The target is a response regulator transcription factor from Opitutae, and the sequence used may be just one domain of it. The site is a surface of helices and loops, drawn mostly from near the C-terminus.

Target sequence: MVAERYCLLPEPATNRRQLFPAEPRALLTEAECRVLELLGAGYANKEIAAMLGKAEATVKNQVASILHKLGAPTRARLIASLR

The binder is an antibody Fv, numbered sequentially along each chain.

Starting design: VH: QVQLPESGPRLVKPSETLSLTCSVSGESITKRPYSWTWIRQHPGKGLEWIGNILNSGFPHYSPSLKTRLTISIDTSKNQFYLRLNSATAADTAVYYCARESPITDGGKPQGWSMSVWGQGTTVTVSS VL: DIVMTQSPLSLPVTPGEPASISCRSSQSVLDMEDDNVLDWYLQKPGQSPQLLIYLASKRASGVPDRFSGSGSGTYFTLKISRVEAEDVGVYYCMQNLQYPLTFGQGTKVEIK

Predicted structure:
């Protein structure tokens, strides 16, 4: 739901009680969106790298970028916000 | 310089709602990537995390307070709020607001912590 | 919830001597990025808490280098190489890995 908004995936508007004025949808690249989906599913960086055919260091940098852009300090805290 | 003064009534009667305001000065509350946090400290006791609200408007609450707690944000006033319903004497504490933000070293984020705190405001719940 | 347990709870010190505080977590605070997501805060008498250490071992801006943090997983230590009178107060460890965020009980450092 929140991840879909950040990844430019079309969805019907949700009945959320509180709205924040600016969403950072334009800040996530297509590559970052694929990584976000996999980290939201609980995969480790090594697993994501294997699935996407990337170096583990590249995935680590992409995860750090996603956390920064979405304002989440850790992967665990980001996942708690995606529900 | 960012400052986070807390304000609200110092005395709250049992069963009433404890309501506090944190006013953010020196920057916009919508500046990314931050989260806005409430911490409390009972008399003679340690620190307790109460909850936060993310830039997205998504709140997280301590499980012990979740059924009574609302944290909200008003971007036009540059403020965020704590509401704790059905107050009891056990809610007597000093309440702090804090900003959780990335810590940068050489232009790269290196971690996240509560690096800016308000001065604290004492709330007493008593009849 | 991750329970944080500090030892000792009270630590009288002599200025100029070293001090050490331990913090134990009920679960590992190591994230999938291999960072130990643990902070140390100091609350001086009459003041708000201030950040000393983040990611278990990194000093926050303006924190003197006599403060150092170490440890991994579930056991962490804050050391003060030479205690100064201004170091009195209550020291808290906090895990920042997952919700809810949780503090240790605090260690009160005071001059003998």
């Amino acid at each position: 739901m929140v991840a879909e908004r950040y990844c430019l995936l079309p969805e019907p508007a949700t009945n959320r009680r509180q709205l924040f004025p600016a969403e950072p949808r334009a800040l996530l690249t297509e590559a970052e969106c694929r990584v976000l989906e996999l980290l939201g599913a609980g995969y480790a960086n090594k697993e994501i790298a294997a699935m996407l055919g990337k170096a583990e260091a590249t995935v680590k940098n992409q995860v750090a970028s996603i956390l920064h852009k979405l304002g989440a300090p850790t992967r665990a805290r980001l996942i708690a916000s995606l529900r | 310089q960012v400052q986070l003064p807390e304000s609200g009534p110092r005395l709250v009667k049992p069963s009433e709602t404890l309501s506090l305001t944190c006013s953010v000065s020196g920057e916009s509350i919508t500046k990314r990537p931050y989260s806005w946090t409430w911490i409390r400290q009972h008399p003679g006791k340690g620190l307790e995390w109460i909850g936060n609200i993310l830039n997205s408007g998504f709140p997280h609450y301590s499980p012990s307070l979740k059924t009574r707690l609302t944290i909200s944000i008003d971007t036009s006033k540059n403020q965020f709020y704590l509401r704790l319903n059905s107050a009891t004497a056990a809610d007597t504490a000093v309440y702090y607001c804090a900003r959780e933000s990335p810590i940068t070293d050489g232009g790269k984020p290196q971690g996240w912590s509560m690096s800016v705190w308000g001065q604290g405001t004492t709330v007493t719940v008593s009849s | 919830d991750i329970v944080m347990t500090q030892s000792p709870l009270s630590l009288p010190v002599t200025p100029g001597e070293p001090a050490s505080i331990s913090c134990r977590s009920s679960q590992s605070v190591l994230d999938m990025e291999d960072d130990n997501v643990l902070d140390w805060y100091l609350q001086k008498p009459g003041q708000s808490p201030q950040l000393l250490i983040y990611l278990a071992s990194k000093r926050a801006s303006g924190v003197p280098d006599r403060f150092s943090g170490s440890g991994s997983g579930t056991y962490f230590t804050l050391k003060i190489s030479r205690v100064e009178a201004e170091d009195v107060g209550v020291y808290y460890c906090m895990q920042n890995l997952q919700y809810p965020l949780t503090f240790g009980q605090g260690t009160k450092v005071e001059i003998k």

Every structure and binding effect here comes from computation, and none has been measured in a laboratory.

Binder residues carry a VH or VL label; unlabelled residues are the target's. The heart of the site runs from L67 to S81, with L19, F20 and P21 alongside. In the starting model, the VH loops cover H68, G71 to P73 and S81, the VL loops meet T74 and R75, and both chains reach R77. Each variant is built on the running best and compared with it.

## Variant 1

Q: How does VH F58W/VL V37T compare with the running best in predicted affinity?

A: It falls short. VH W58, in CDR-H2, rests against S81 just as the phenylalanine does. In CDR-L1, the more polar VL T37 only grazes T74, where valine fits snugly. VH E100 gains contact with P73, but VL N96 loses its hydrogen bond to R77. The looser hold around T74 and R77 may be the cost.

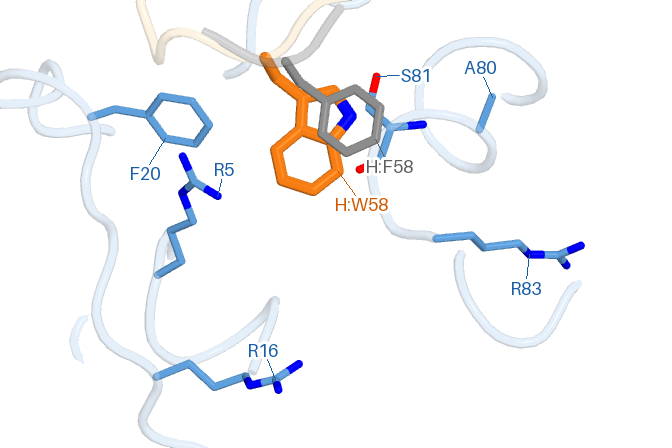
VH F58W near A80, S81 and R83, with the old side chain gray, the new one orange and target residues blue. Here and below, any dashes link polar atoms that lie close in one sampled model; some don't hold up in repeat predictions, and the text doesn't count them.

## Variant 2

Q: Does VH S56F/VL L101Y strengthen the modelled hold on the target?

A: No, predicted binding gets much weaker, and the model cannot place the binder reliably. Beforehand, VH S56 in CDR-H2 brushes F20, and VL L101 in CDR-L3 lies against R77. Both become bulky aromatics, so crowding is plausible, though there are no trustworthy new contacts to confirm it.

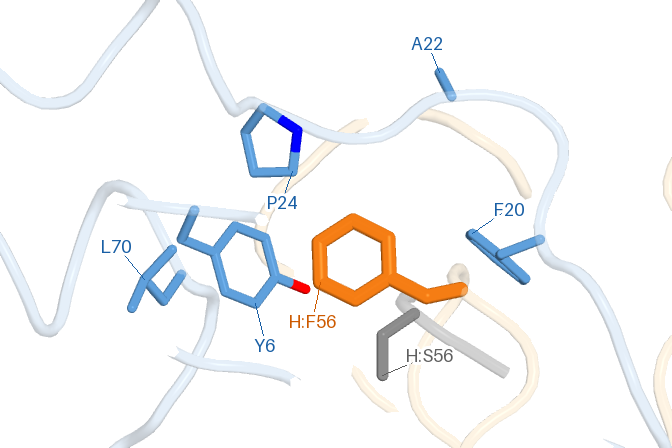
VH S56F, overlaid on the earlier design's pose, near Y6, F20 and L70.

## Variant 3

Q: Would VL N96D/L101Y count as affinity-maturing in the predictions?

A: No, it erodes predicted affinity severely, leaving no dependable binding mode. In the running best, VL N96 in CDR-L3 hydrogen-bonds to R77 and VL L101 leans on it. An aspartate beside an arginine sounds attractive, but charge pairing needs the right geometry. VL L101Y is common to this variant and the last, making it a suspect, although it is never tested alone.

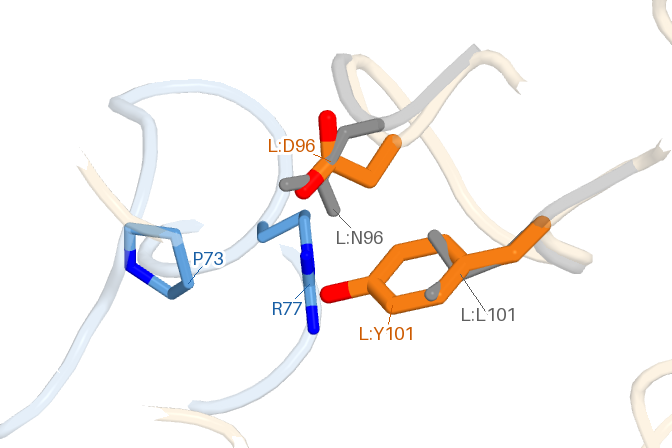
VL N96D/L101Y, overlaid on the earlier design's pose, beside P73 and R77.

## Variant 4

Q: Is VH P33Y/N52E expected to hold onto the target as well as before?

A: No, it is predicted to hold far less well, and its placement is uncertain. The original VH P33, in CDR-H1, sits against H68, while VH N52 in CDR-H2 just reaches R77. Replacing a compact, rigid proline with tyrosine could reshape the loop, and the glutamate may bury a charge awkwardly. Either could be responsible.

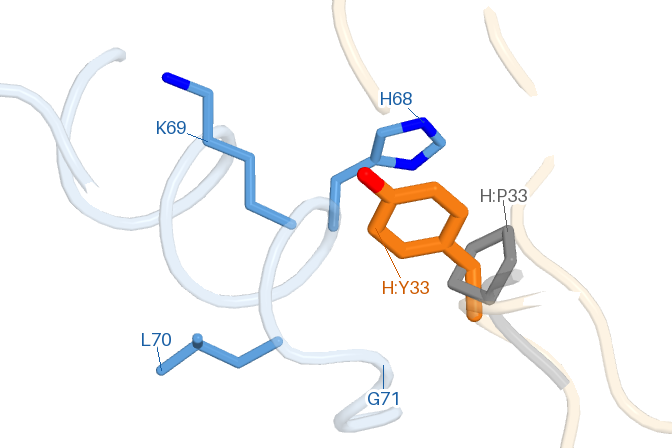
VH P33Y beside H68, K69, L70 and G71.

## Variant 5

Q: Where does VH S56N/VL Y99A stand against the running best in computed affinity?

A: It falls far short, with no convincing arrangement of the complex. VL Y99, in CDR-L3, normally hydrogen-bonds to R77 and lays its ring against R77 and A80. Alanine has neither the reach nor the hydroxyl. That seems a likelier cause than altering the faint contact between VH S56 and F20.

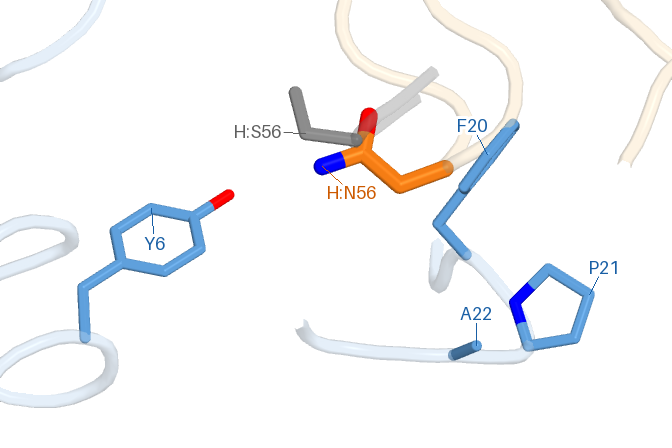
VH S56N, overlaid on the earlier design's pose, near F20, P21 and A22.

## Variant 6

Q: Does VH N55Y/VL L97Q tighten predicted binding?

A: No, it stays roughly where it was. VH N55, in CDR-H2, has no lasting contact, whereas tyrosine reaches L70 and hydrogen-bonds to the K69 backbone. In CDR-L3, VL Q97 keeps the leucine's main-chain hydrogen bond to T74. VH T75 now meets F20 and VL D31 meets T74, but the bond from VL N96 to R77 goes, perhaps cancelling the gains.

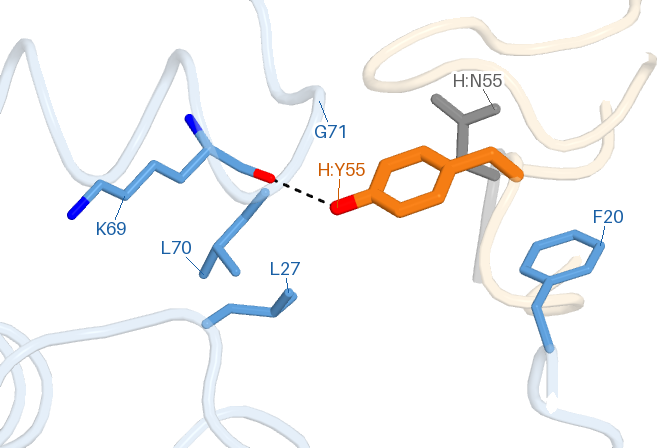
VH N55Y among F20, K69, L70 and G71.

## Variant 7

Q: Is VH E100T/VL Q98D predicted to mature affinity?

A: No, computed affinity drops sharply, and the binder finds no reliable position. VH E100, in CDR-H3, forms a salt bridge with R77 that a short, neutral threonine cannot reproduce. VL Q98, in CDR-L3, only skims A76 and R77. Removing the salt bridge is the natural explanation, and the added aspartate does not appear to compensate.

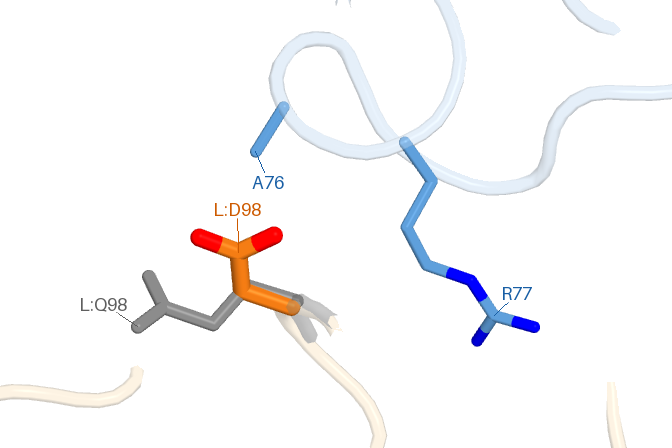
VL Q98D beside A76 and R77.

## Variant 8

Q: Does the modelled VL D31S/Q98E variant still hold on as well as before?

A: Yes, and it is predicted to hold even better, so it becomes the running best. The contacts do not explain why. VL position 31, in CDR-L1, makes no consistent contact either way, and VL E98 skims A76 and R77 as the glutamine does. Negative charge near R77 might help at a distance, this time with VH E100 still present.

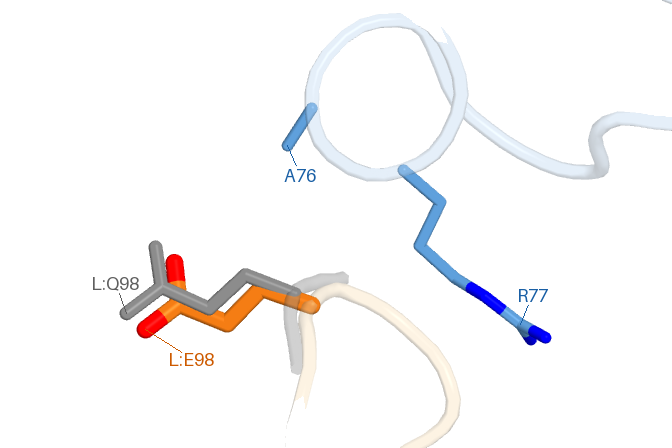
VL Q98E beside A76 and R77.

## Variant 9

Q: How does the expected affinity of VH S56T/F58Q compare with the running best?

A: It matches closely, and the running best stays. VH Q58 preserves the contact with S81 and adds a hydrogen bond to its backbone. VH T56 gives up the serine's light touch on F20 and E23, and VH P33 slips off H68. An aromatic ring appears dispensable at VH position 58.

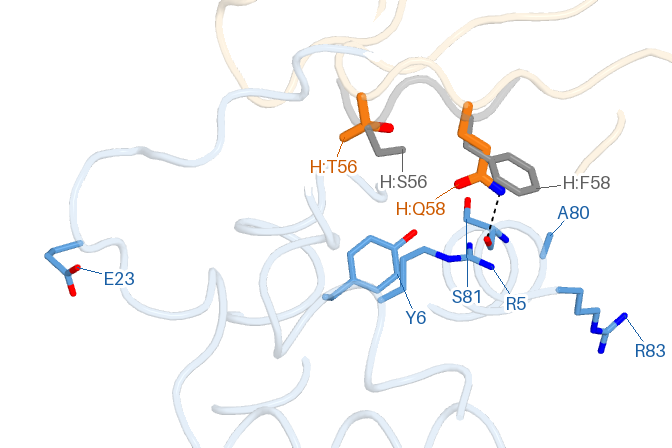
VH S56T/F58Q near E23, A80, S81 and R83.

## Variant 10

Q: Does VH S56V/VL V37L strengthen the computed interaction?

A: No, predicted binding gets weaker. VH V56 nestles against L19, F20 and P21, far more closely than serine, while VL L37 maintains the contact with T74 and VH F58 gains R5. However, VH P33 leaves H68, and VL N96 now bonds to R77 through its main chain instead. The added bulk may shift the fit unfavorably.

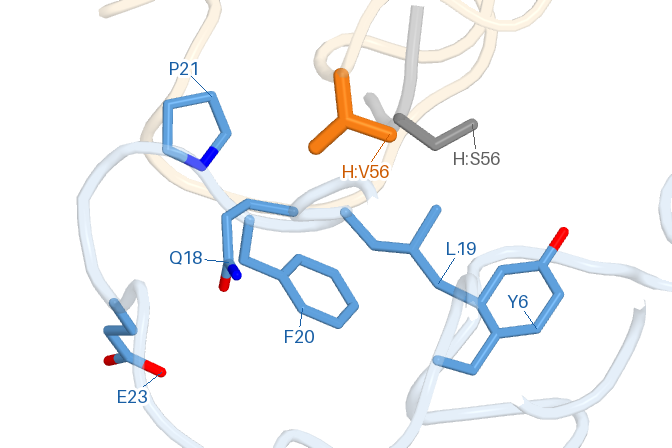
VH S56V beside L19, F20, P21 and E23.

## Variant 11

Q: Would the predictions class VH T30I/N55F as affinity-maturing?

A: Yes, it matures predicted affinity and becomes the running best. In CDR-H1, VH I30 settles against P21, where threonine has no regular partner. VH F55 rests on L70, where asparagine merely brushes F20. Both mutations pair nonpolar surfaces, which plausibly outweighs VH P33 losing H68. Since VH Y55 also reaches L70 without a net gain in variant 6, that contact alone guarantees nothing.

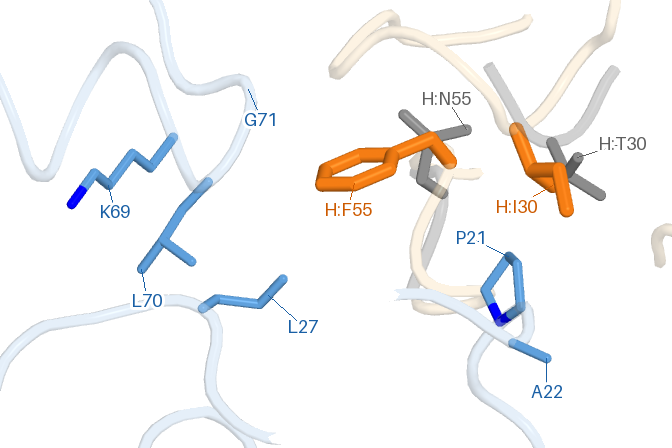
VH T30I/N55F near P21, L27, K69 and L70.

## Variant 12

Q: Is VH H60N/VL Y99W predicted to keep its hold on the target?

A: No, its modelled hold is much poorer. In CDR-H2, VH N60 retains the hydrogen bond to S81 but lacks the histidine's close fit against A80 and S81. VL W99 stays against R77 and bonds to its backbone and to S81, yet loses A80 and the tyrosine's original bond to R77. VH P33 regains H68 as VH F58 loses R83. Uncovering A80 may matter more than the new hydrogen bonds.

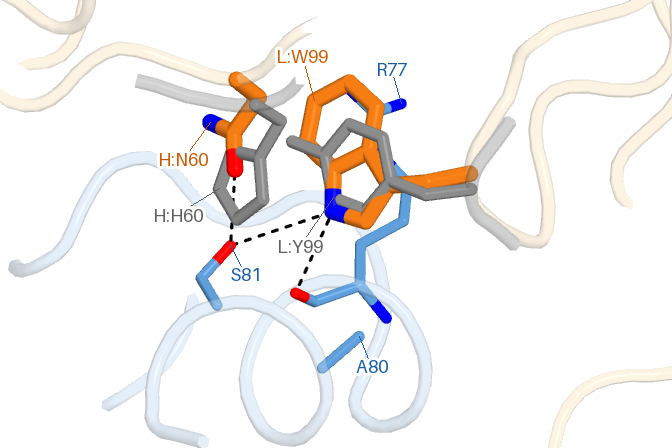
VH H60N/VL Y99W around R77, A80 and S81.

## Variant 13

Q: How does VL L97G/Y99M measure up to the running best in modelled affinity?

A: It falls short. VL G97 keeps the main-chain bond to T74 but has no side chain to lay against it. VL M99 only grazes R77, losing the tyrosine's hydrogen bond and its contact with A80. Elsewhere, VH H60 loses its bond to S81 and VL V37 leaves T74. New contacts, including a salt bridge from VL D34 to K60, seem insufficient to make up for this.

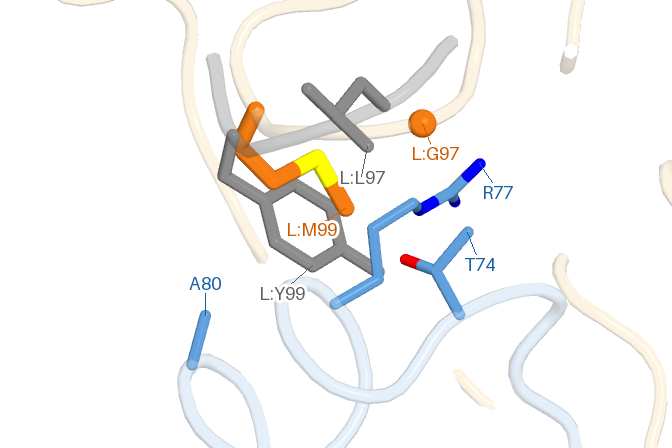
VL L97G/Y99M beside T74, R77 and A80.

## Variant 14

Q: Is VL L97D/L101I expected to strengthen binding?

A: No, predicted binding is about level, and neither mutation is kept. VL D97 loses the leucine's side-chain contact with T74 but preserves the main-chain bond, which any of the residues tried here can supply. VL I101 lies against R77 much as leucine does, suggesting that a similarly sized aliphatic group suffices. Small gains and losses elsewhere appear to balance.

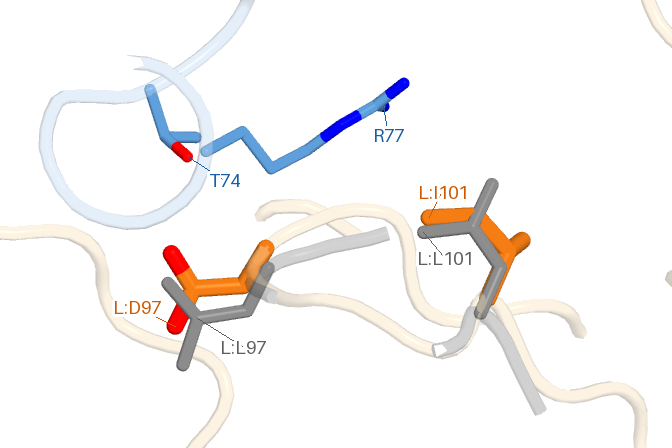
VL L97D/L101I beside T74 and R77.

## Variant 15

Q: Does VH F55R/VL E33D qualify as affinity-maturing in the model?

A: No, it erodes predicted affinity. VH R55 abandons the phenylalanine's contact with L70 and only brushes P21, L27 and K69, a largely nonpolar setting with a like charge nearby. In CDR-L1, VL D33 keeps the salt bridge with R75 and bonds to N45, but the shorter side chain no longer reaches L67. Both mutations sacrifice nonpolar contact, a plausible cause.

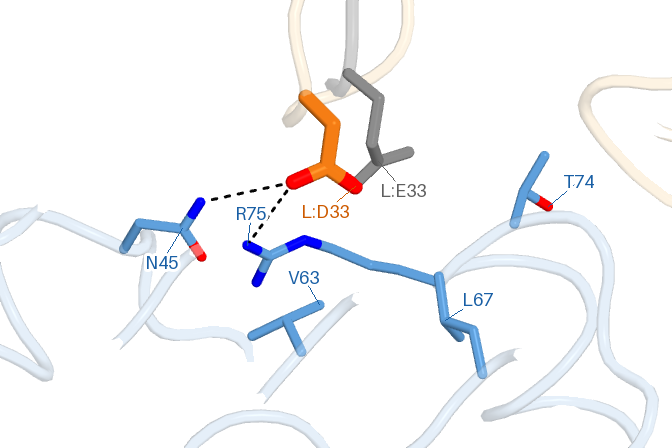
VL E33D near N45, L67 and R75.

## Variant 16

Q: Does VH K31S/VL N96I retain the predicted hold on the target?

A: Yes, and the predicted hold improves, making it the running best. VL I96 bonds to R77 through its main chain, so the asparagine's amide seems dispensable. VH W112 in CDR-H3 picks up A72, and VL E33 adds a hydrogen bond to the R75 backbone. VH position 31, in CDR-H1, has no stable contact before or after, though removing a lysine could ease repulsion from this basic site.

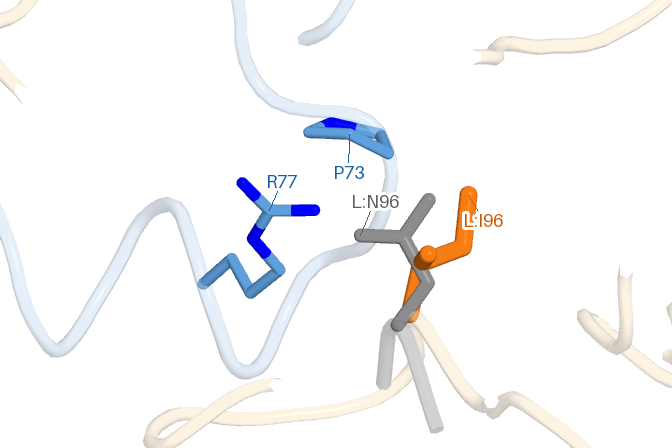
VL N96I beside P73 and R77.

## Variant 17

Q: How does VL E33R/I96V compare with the running best in predicted affinity?

A: It falls short. VL R33 forfeits the glutamate's salt bridge and hydrogen bond to R75, and only just reaches L67. VL V96 preserves the main-chain bond to R77, and VH F58 gains R5. Putting a positive charge where an acid pairs with arginine is the likelier culprit.

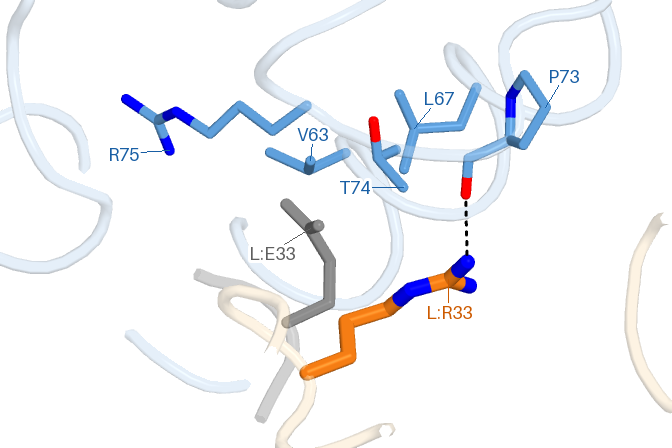
VL E33R near L67, T74 and R75.

## What the target wants

The best design overall is variant 16, carrying VH T30I/K31S/N55F and VL D31S/N96I/Q98E. It is predicted to bind far better than the starting design, with moderate confidence in the modelled interface.

Final design: VH: QVQLPESGPRLVKPSETLSLTCSVSGESIISRPYSWTWIRQHPGKGLEWIGNILFSGFPHYSPSLKTRLTISIDTSKNQFYLRLNSATAADTAVYYCARESPITDGGKPQGWSMSVWGQGTTVTVSS VL: DIVMTQSPLSLPVTPGEPASISCRSSQSVLSMEDDNVLDWYLQKPGQSPQLLIYLASKRASGVPDRFSGSGSGTYFTLKISRVEAEDVGVYYCMQILEYPLTFGQGTKVEIK

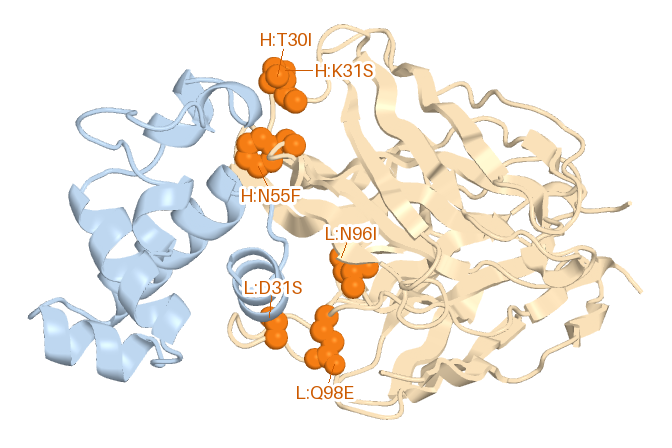
The whole final complex, with the target pale blue, the binder pale orange and side chains that differ from the start as orange spheres.

The predictions favor acidic partners for the target's arginines: VH E100 for R77, and VL E33 for R75, with enough length to reach L67. Around R77 they favor tyrosine at VL 99, which also covers A80, and leucine or isoleucine at VL 101. VL positions 96 and 97 bond to R77 and T74 through the main chain and accept some variety, while valine suits VL 37 beside T74.

Nonpolar contacts complete the favored interface, with VH I30 on P21, VH F55 on L70, VH P102 and VH P109 on H68, and VH W112 across G71 to P73. VH H60 supplies both a close fit and a hydrogen bond at S81.

Because mutations come in pairs, individual blame remains an inference. Still, the predictions argue against removing either arginine's acidic partner, replacing VL Y99, putting tyrosine at VL 101 or VH 33, placing arginine at VH 55, or enlarging VH 56 much beyond serine.